Changing a minibinder against a clostridial DjlA domain protein

The target is a co-chaperone DjlA N-terminal domain-containing protein from Clostridia.

Target sequence: MLQDDYILRQIREMVRAVMKMLFQVSTVELTPDVIEDTDARQILTNLTDLADNGKIDEAENQLYEMTCDGDRQNLEIGLLFYYHLNGKDDEFLEASNFSREEIMMGIQDLAERYNLSGIAEAFRTEIL

Starting binder, the initial lead: MSPLERLFPDPGERAAVERYLSRTPSTVLELIRRGAHDPEAGRRVRRAMRKRIAKAREFGFDDQ

Computed backbone of the complex, before any changes:
């Protein structure tokens, strides 16, 4: 029980740290409204709508396709997408063939694609 | 027996997992360690890892 809360908090802290560092977002809640670009905000909303309908893998596959180009806007979308998934309870994630462990691993894959693995690790150390 | 050997006893699959892990930070290793000692977490970790490896291959992000 407490270990599930551990992963949930690690995901929250990691996304908040990267959003603050790279996108200068320090809001209490990380909603789609933090994205200034209207088109980018709509893309995130489309992904979270898919996820809310239980199609998490489909949404994640679309995210994987769009994060091939190194565009930082797509990194922002991806981080906020995983933040949204982390707000779902374990039962919803499991029913969607997903898990909190997959959220953590998805964020690590995203960081690797943007060459941010060392940055994320340094950020964790700084907020200790 | 190492946590990785417990979760992935097949040597071929374990090699694929090790290649994936060479690209990831230590936080994923903690998930593996926990999964080796909790059967429910272990099932989720195995599914998660298999899915990540499959996506890496599908989208061209495996160890190239």
């Amino acid at each position: 029980m407490l270990q599930d809360d551990y992963i949930l908090r690690q995901i929250r802290e990691m996304v908040r740290a990267v959003m603050k560092m790279l996108f200068q977002v320090s809001t209490v809640e990380l909603t789609p409204d933090v994205i200034e670009d209207t088109d980018a905000r709509q893309i995130l909303t489309n992904l979270t709508d898919l996820a809310d309908n239980g199609k998490i893998d489909e949404a994640e596959n679309q995210l994987y396709e769009m994060t091939c180009d190194g565009d930082r806007q797509n990194l922002e979308i991806g981080l906020l997408f995983y933040y949204h998934l982390n707000g779902k309870d374990d039962e919803f994630l499991e029913a969607s063939n997903f898990s909190r462990e997959e959220i953590m691993m998805g964020i690590q894959d995203l960081a690797e694609r943007y060459n941010l693995s060392g940055i994320a690790e340094a950020f964790r150390t700084e907020i200790l | 027996m190492s946590p990785l050997e417990r979760l992935f006893p097949d040597p071929g699959e374990r090699a694929a997992v090790e290649r994936y892990l060479s690209r990831t930070p230590s936080t994923v290793l903690e998930l593996i360690r926990r999964g080796a000692h909790d059967p429910e977490a272990g099932r989720r970790v195995r599914r998660a890892m298999r899915k990540r490896i499959a996506k890496a291959r599908e989208f061209g992000f495996d160890d190239q």

Every structure and outcome here is a prediction, with no experimental measurement behind it.

Q: With binder Leu31 changed to Ala and Lys51 to Glu, is the design predicted to bind less or more avidly than the current lead?

A: Far less avidly, and it cannot be placed reliably on the target. Leu31, in helix 3, nestles among target Ile7, Glu101, Met104 and Met105, while Lys51, in helix 4, forms salt bridges with target Asp57 and Glu102. Lost hydrophobic bulk and charge repulsion could both contribute.

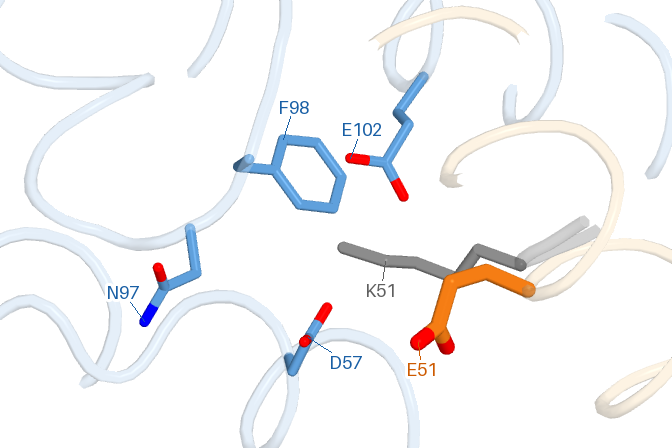
Binder Lys51 to Glu, with the old side chain gray, the new one orange, and target Asp57, Asn97, Phe98 and Glu102 blue. Dashes in these pictures mark polar contacts in a single prediction; the text counts only contacts that most of the models share.

Q: Would changing binder Pro25 to Phe and Phe61 to Arg make predicted binding tighter or looser?

A: Looser. Both are loop positions. Phe25 reaches beyond target Gln108 to Met14, Ile107 and Ala120. However, Phe61 rests against target Tyr64, Cys68 and Arg113, and arginine only grazes Cys68. That loss may outweigh the gain.

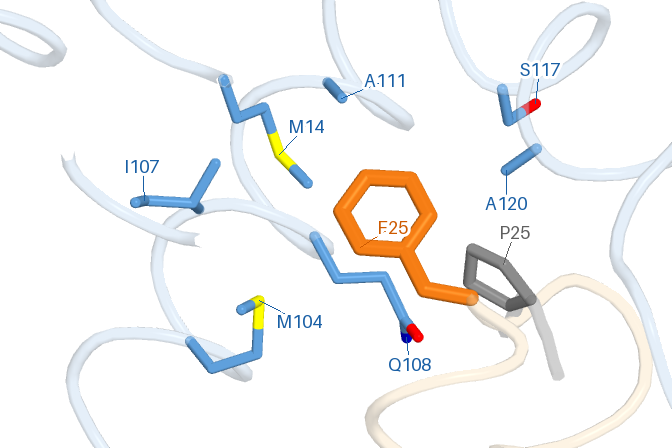
Binder Pro25 to Phe, with target Met14, Ile107, Gln108 and Ala120.

Q: Does changing binder Arg23 to Lys, Arg44 to Asn, Arg47 to Ser and Phe61 to Arg weaken or strengthen predicted binding?

A: It weakens it. Lys23, in helix 2, still meets target Glu112. In helix 4, position 44 loses its salt bridge to target Glu101, and position 47 loses those to Glu94 and Glu102. Arg61 finds no lasting partner. Short, neutral side chains seem poorly matched to this acidic patch.

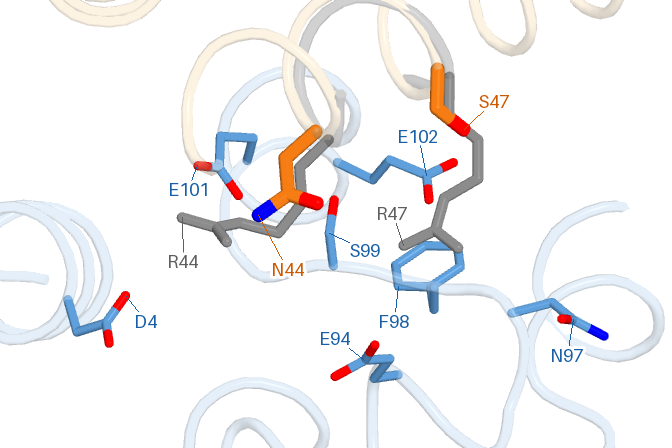
Binder Arg47 to Ser and Arg44 to Asn, with target Glu94, Glu101 and Glu102.

Q: Is a binder with Pro25 changed to Val, Thr27 to Asn and Arg47 to Glu expected to bind less or more avidly?

A: Less avidly. Val25 stays against target Gln108, and position 27, in helix 3, shifts from target Arg124 to Met104. The likelier cost is Glu47, which brings negative charge toward acidic residues and gives up arginine's salt bridges and its hydrogen bonds to target Asn97 and the Phe98 backbone.

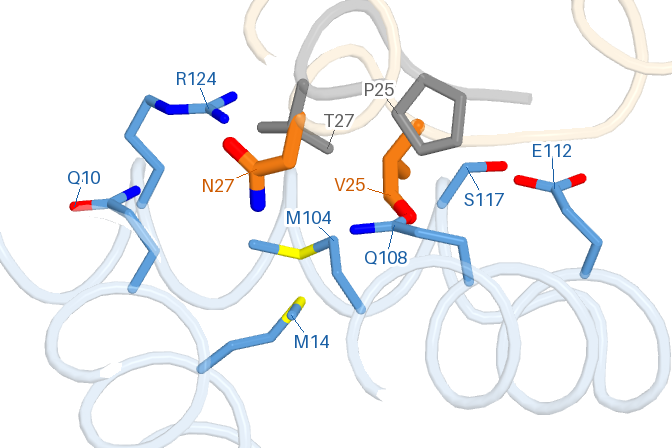
Binder Thr27 to Asn and Pro25 to Val, with target Met104, Gln108 and Arg124.

Q: After changing Leu4 to Ile, Thr24 to Phe, Leu31 to Thr and Met49 to Arg, is the binder predicted to hold more tightly or more loosely?

A: Far more loosely, with no dependable bound arrangement. Leu4, in helix 1, and Thr24, in a loop, have no regular target partners in the lead. Leu31 and helix 4's Met49 both touch target Met105, so polar replacements plausibly spoil a hydrophobic contact.

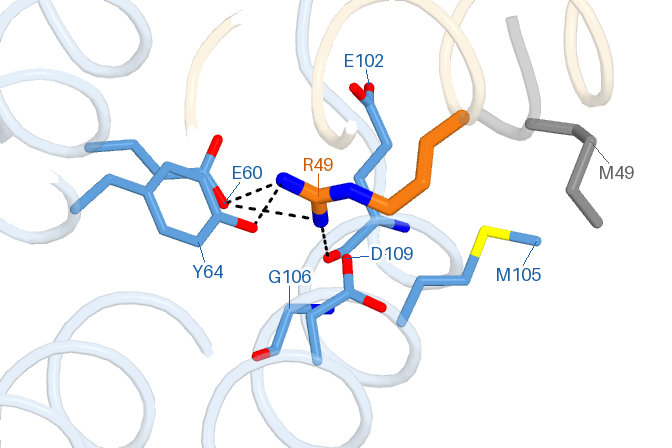
Binder Met49 to Arg, with target Glu102, Met105 and Asp109.

Q: Do the binder changes Arg44 to Tyr and Ala48 to Lys weaken or strengthen computed binding?

A: They weaken it. Tyr44 trades the salt bridge with target Glu101 for a hydrogen bond to Glu94. Lys48, in helix 4, pairs with target Glu102 but loses alanine's fit against Glu101 and Met105. Binder Leu31 also leaves target Ile7 and Met104, suggesting that the longer lysine may disturb nearby packing.

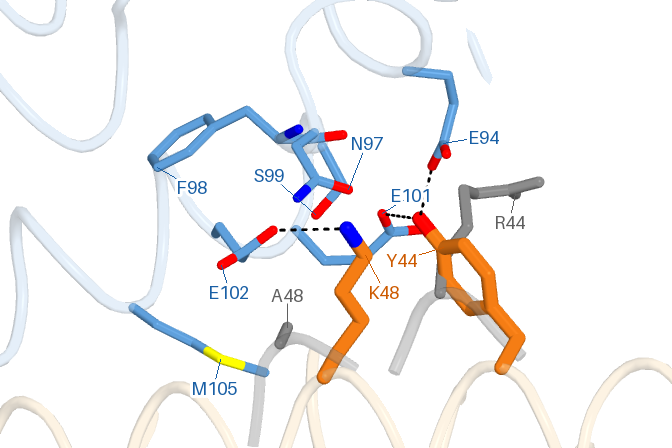
Binder Ala48 to Lys and Arg44 to Tyr, with target Glu94, Glu101, Glu102 and Met105.

Q: With binder Arg23 changed to Tyr, Arg44 to Ala, Ala48 to Phe and Lys55 to Tyr, is predicted binding less or more avid?

A: Far less avid, and no trustworthy complex emerges. In the lead, Arg44 pairs with target Glu101, and helix 4's Lys55 with target Glu60. Removing these charges while crowding position 48 could explain the result, though no change is tested alone.

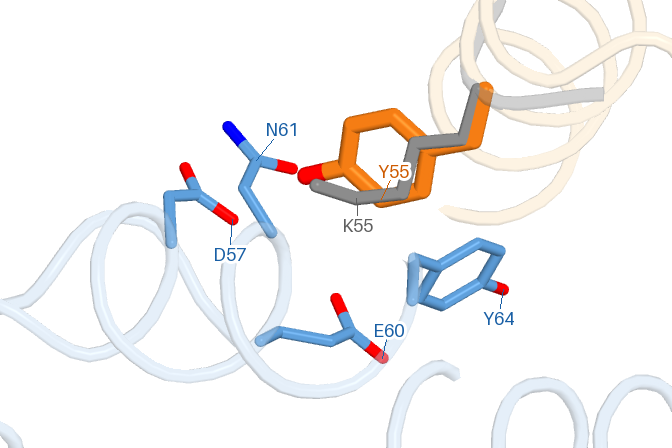
Binder Lys55 to Tyr, overlaid on the earlier design's pose, with target Asp57, Glu60, Asn61 and Tyr64.

Q: Would changing binder Arg47 to Thr and Phe59 to Val give tighter or looser modelled binding?

A: Looser. Neither replacement keeps a consistent hold on the target. Arg47's polar network disappears, as does the contact that Phe59, in helix 4, makes with target Asn61, Tyr64 and Glu65. Both new side chains are probably too short to reach.

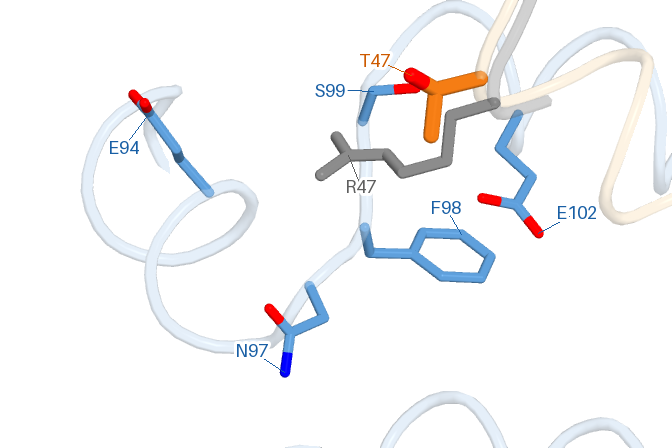
Binder Arg47 to Thr, with target Glu94, Asn97, Phe98 and Glu102.

Q: Does changing binder Pro25 to Gly and Lys51 to Arg weaken or strengthen predicted binding?

A: It strengthens it greatly, and this design becomes the current lead. Gly25 gives up contact with target Gln108, while Arg51 keeps lysine's links to target Asp57, Glu102 and the Asn97 backbone. Binder Val45 now meets target Glu101, and binder Lys55 switches its salt bridge from target Glu60 to Asp57. Arginine's broader charged group or a more flexible loop may help, but the contacts do not explain so large a gain.

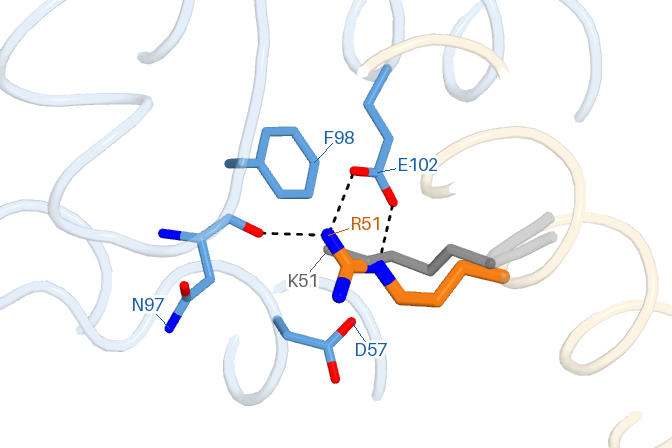
Binder Lys51 to Arg, with target Asp57, Asn97 and Glu102.

Q: With binder Leu31 changed to Lys and Met49 to Arg, is the design expected to bind less or more avidly than the current lead?

A: Far less avidly, and its placement becomes uncertain. Both changes put charge where hydrophobic side chains cover target Met105. Despite the surrounding acidic residues, this patch appears to need nonpolar partners.

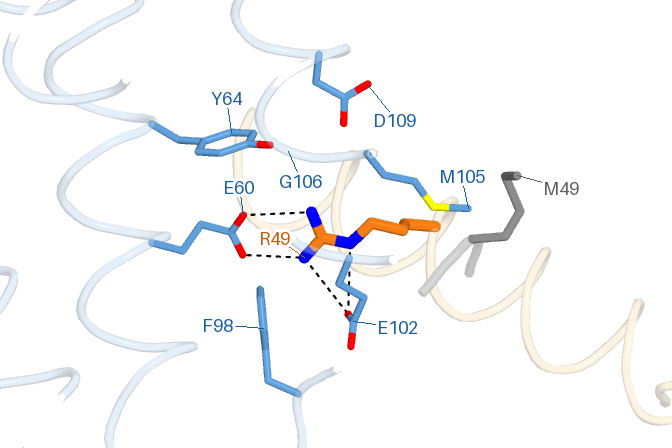
Binder Met49 to Arg, with target Phe98, Glu102 and Met105.

Q: Is predicted binding tighter or looser after the binder changes Thr24 to Ala and Phe59 to Lys?

A: Looser. Thr24 lies against target Gln108 in this lead, and alanine only brushes it. Lys59 keeps contact with target Tyr64 and adds a salt bridge to Glu65. That charge pair may not repay the loss of the aromatic ring and the loop contact.

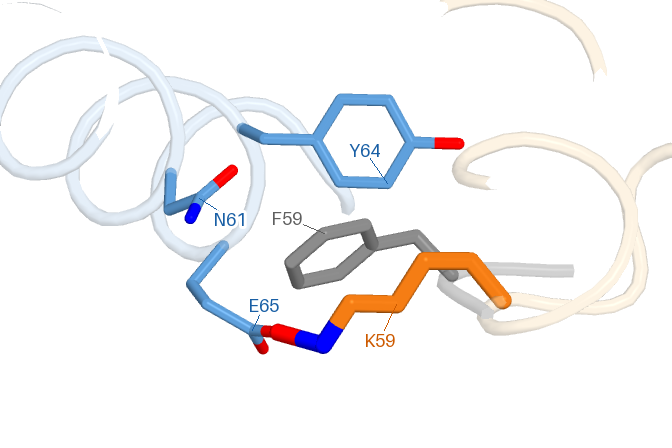
Binder Phe59 to Lys, with target Asn61, Tyr64 and Glu65.

Q: Does changing binder Arg23 to His and Arg52 to Asn weaken or strengthen modelled binding?

A: It weakens it sharply. His23 still meets target Glu112, which points toward position 52, in helix 4. Asparagine there hydrogen bonds to target Asp109 and the Met105 backbone, but forfeits salt bridges to Glu60 and Glu102 and a hydrogen bond to Tyr64. Arginine's reach and charge both seem valuable.

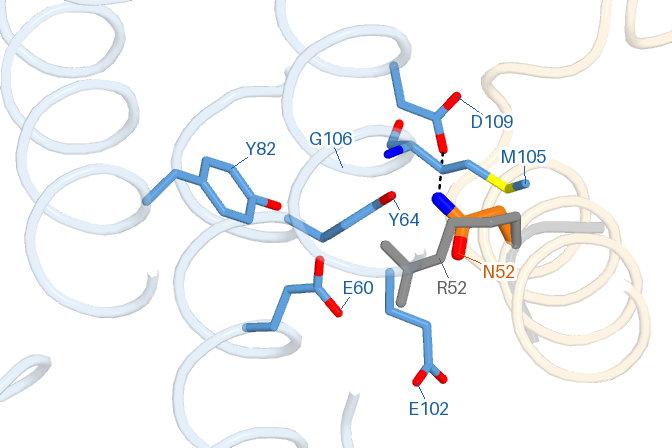
Binder Arg52 to Asn, with target Glu60, Tyr64, Glu102 and Asp109.

Q: Is a binder with Thr27 changed to Val, Leu31 to Phe, Ala41 to Val and Arg46 to Ile predicted to bind less or more avidly?

A: More avidly, so all four changes enter the current lead. Val27 retains target Met104 and Arg124, and Phe31 retains target Ile7, Glu101, Met104 and Met105. Positions 41 and 46, in helix 4, make little or no contact. With the partners unchanged, one possible explanation is fuller hydrophobic coverage by helix 3.

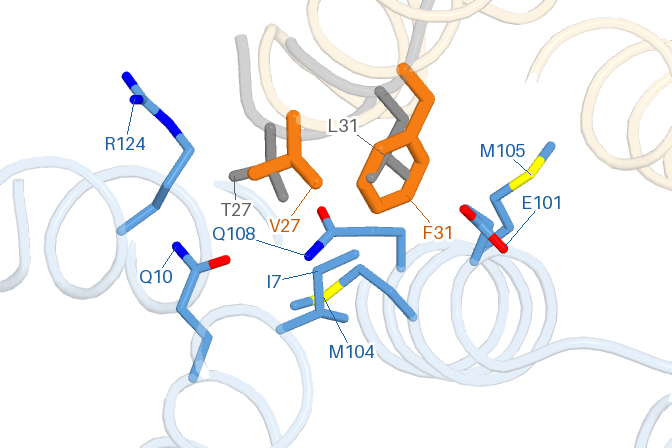
Binder Leu31 to Phe and Thr27 to Val, with target Ile7, Met104, Met105 and Arg124.

Q: Would changing binder Tyr20 to Phe, Met49 to Leu, Arg51 to Leu and Phe61 to Val make computed binding tighter or looser?

A: Far looser. Phe20, in helix 2, lacks the hydroxyl for a hydrogen bond to target Asp109. Leu51 cannot form salt bridges with target Asp57 and Glu102, and Val61 reaches only target Tyr64. Leu49 preserves contact with target Met105, making it the least likely cause.

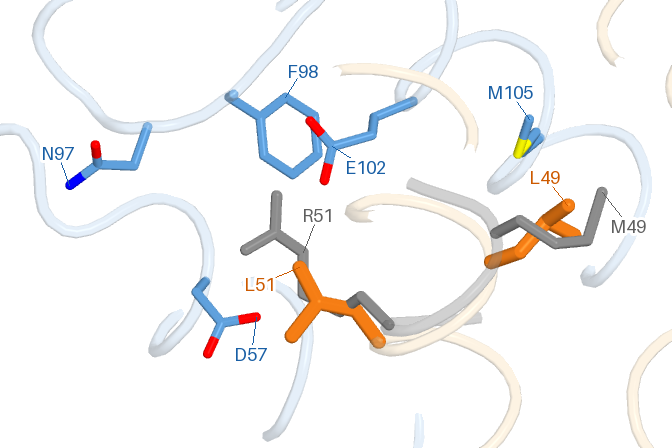
Binder Arg51 to Leu and Met49 to Leu, with target Asp57, Glu102 and Met105.

Q: Do the binder changes Met1 to Gln, Thr24 to Arg and Met49 to Leu weaken or strengthen predicted binding?

A: They strengthen it, and all three join the current lead. Arg24 stretches along target Gln108, Asp109 and Glu112, forming a salt bridge with Asp109, and the binder's Gly25 backbone gains a hydrogen bond to target Gln108. Gln1 has no lasting partner and Leu49 stays on target Met105, so the new charge is the likeliest contributor.

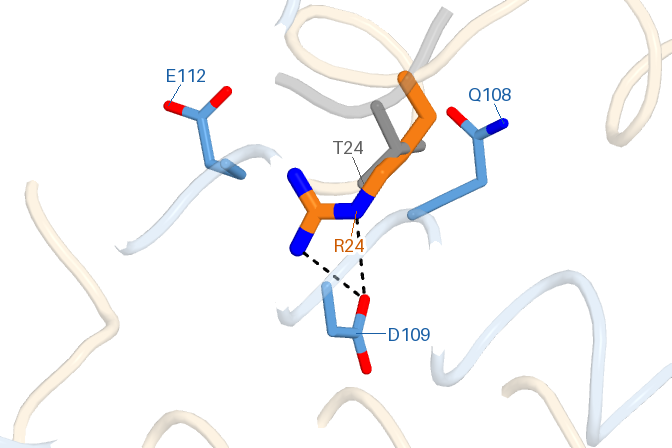
Binder Thr24 to Arg, with target Gln108, Asp109 and Glu112.

Q: With binder Leu49 changed to Tyr and Arg52 to Ser, is the design expected to bind less or more avidly?

A: Far less avidly, without a convincing docked structure. Serine removes the charge that now links position 52 to target Glu60, Glu102 and Asp109. Tyrosine may also be too bulky or polar beside target Met105.

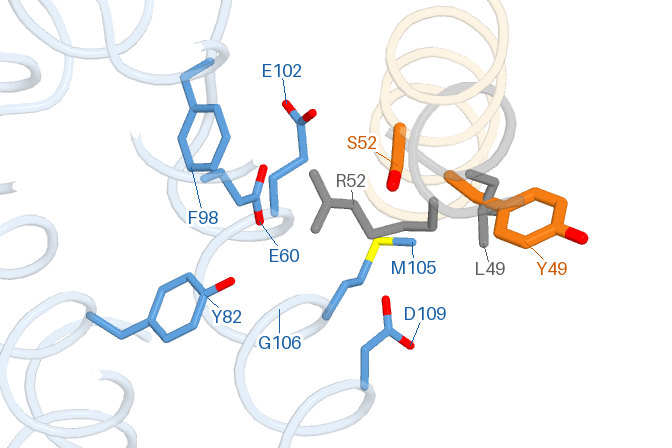
Binder Arg52 to Ser and Leu49 to Tyr, with target Glu60, Glu102, Met105 and Asp109.

Q: After changing Gly25 to Glu, Val45 to Leu and Ala48 to Ser, is the binder predicted to hold more tightly or more loosely?

A: Far more loosely. Glu25 keeps the backbone hydrogen bond to target Gln108 but approaches Glu121, where like charges probably repel. Position 45, in helix 4, remains marginal. Ser48 adds a hydrogen bond to target Glu102, though its hydroxyl may be costly to bury in so close a fit.

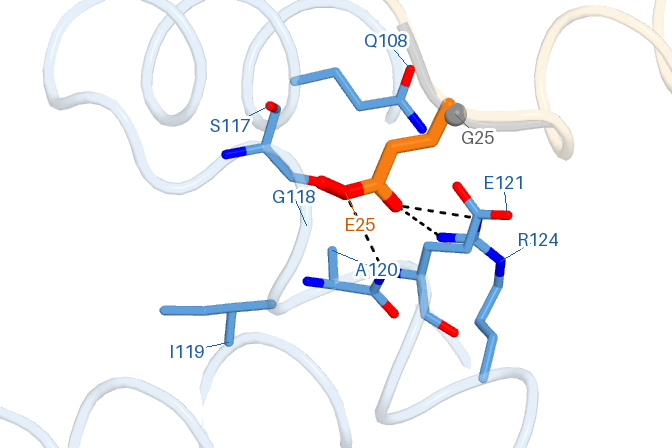
Binder Gly25 to Glu, with target Gln108, Ser117 and Glu121.

Q: Does changing binder Arg34 to Glu and Ala48 to His weaken or strengthen computed binding?

A: It weakens it greatly. Glu34, in helix 3, loses arginine's hydrogen bond to target Gln3. His48 hydrogen bonds to target Ser99 and Glu102 but leaves Met105, and binder Phe31 parts from target Ile7. As with lysine, added bulk at position 48 may unsettle the hydrophobic patch.

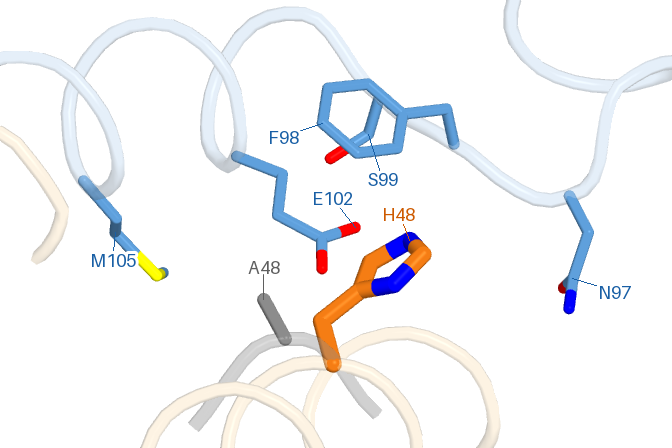
Binder Ala48 to His, with target Ser99, Glu102 and Met105.

The best design overall is predicted to bind far better than the start. It carries Met1 to Gln, Thr24 to Arg, Pro25 to Gly, Thr27 to Val, Leu31 to Phe, Ala41 to Val, Arg46 to Ile, Met49 to Leu and Lys51 to Arg.

Its sequence: QSPLERLFPDPGERAAVERYLSRRGSVVLEFIRRGAHDPEVGRRVIRALRRRIAKAREFGFDDQ

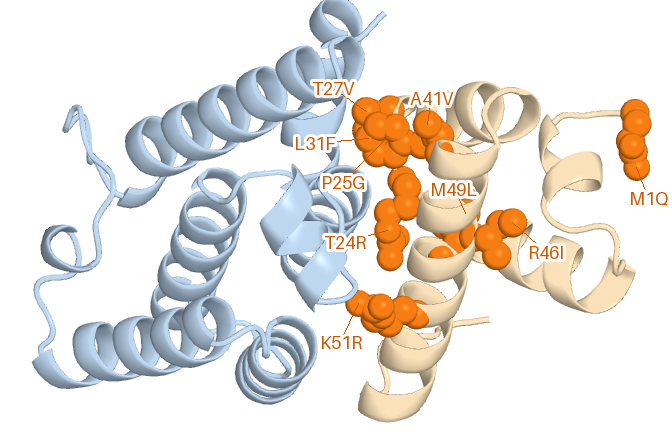
The final complex, with the target pale blue, the binder pale orange and side chains that differ from the start as orange spheres.

For this target, the predictions favor a hydrophobic center bordered by long, positive side chains, although the changes come in groups and each position's role is inferred. Binder Val27, Val28, Phe31, Ala48 and Leu49 cover the patch formed by target Ile7, Met104 and Met105. Position 31 suits a large nonpolar residue, 49 leucine or methionine, and 48 the small alanine.

Around that center, binder Arg44, Arg47, Arg51, Arg52 and Lys55 meet the acidic surface of target Asp57, Glu60, Glu94, Glu101 and Glu102. Binder Tyr20 and Arg24 engage target Asp109, with glycine favored at loop position 25. The binder's aromatic Phe59 and Phe61 lie against target Tyr64.

The predictions disfavor neutral or acidic replacements for those helix 4 charges, small or polar residues at 31, arginine or tyrosine at 49, anything larger than alanine at 48, negative charge at 25, and loss of the rings at 59 and 61.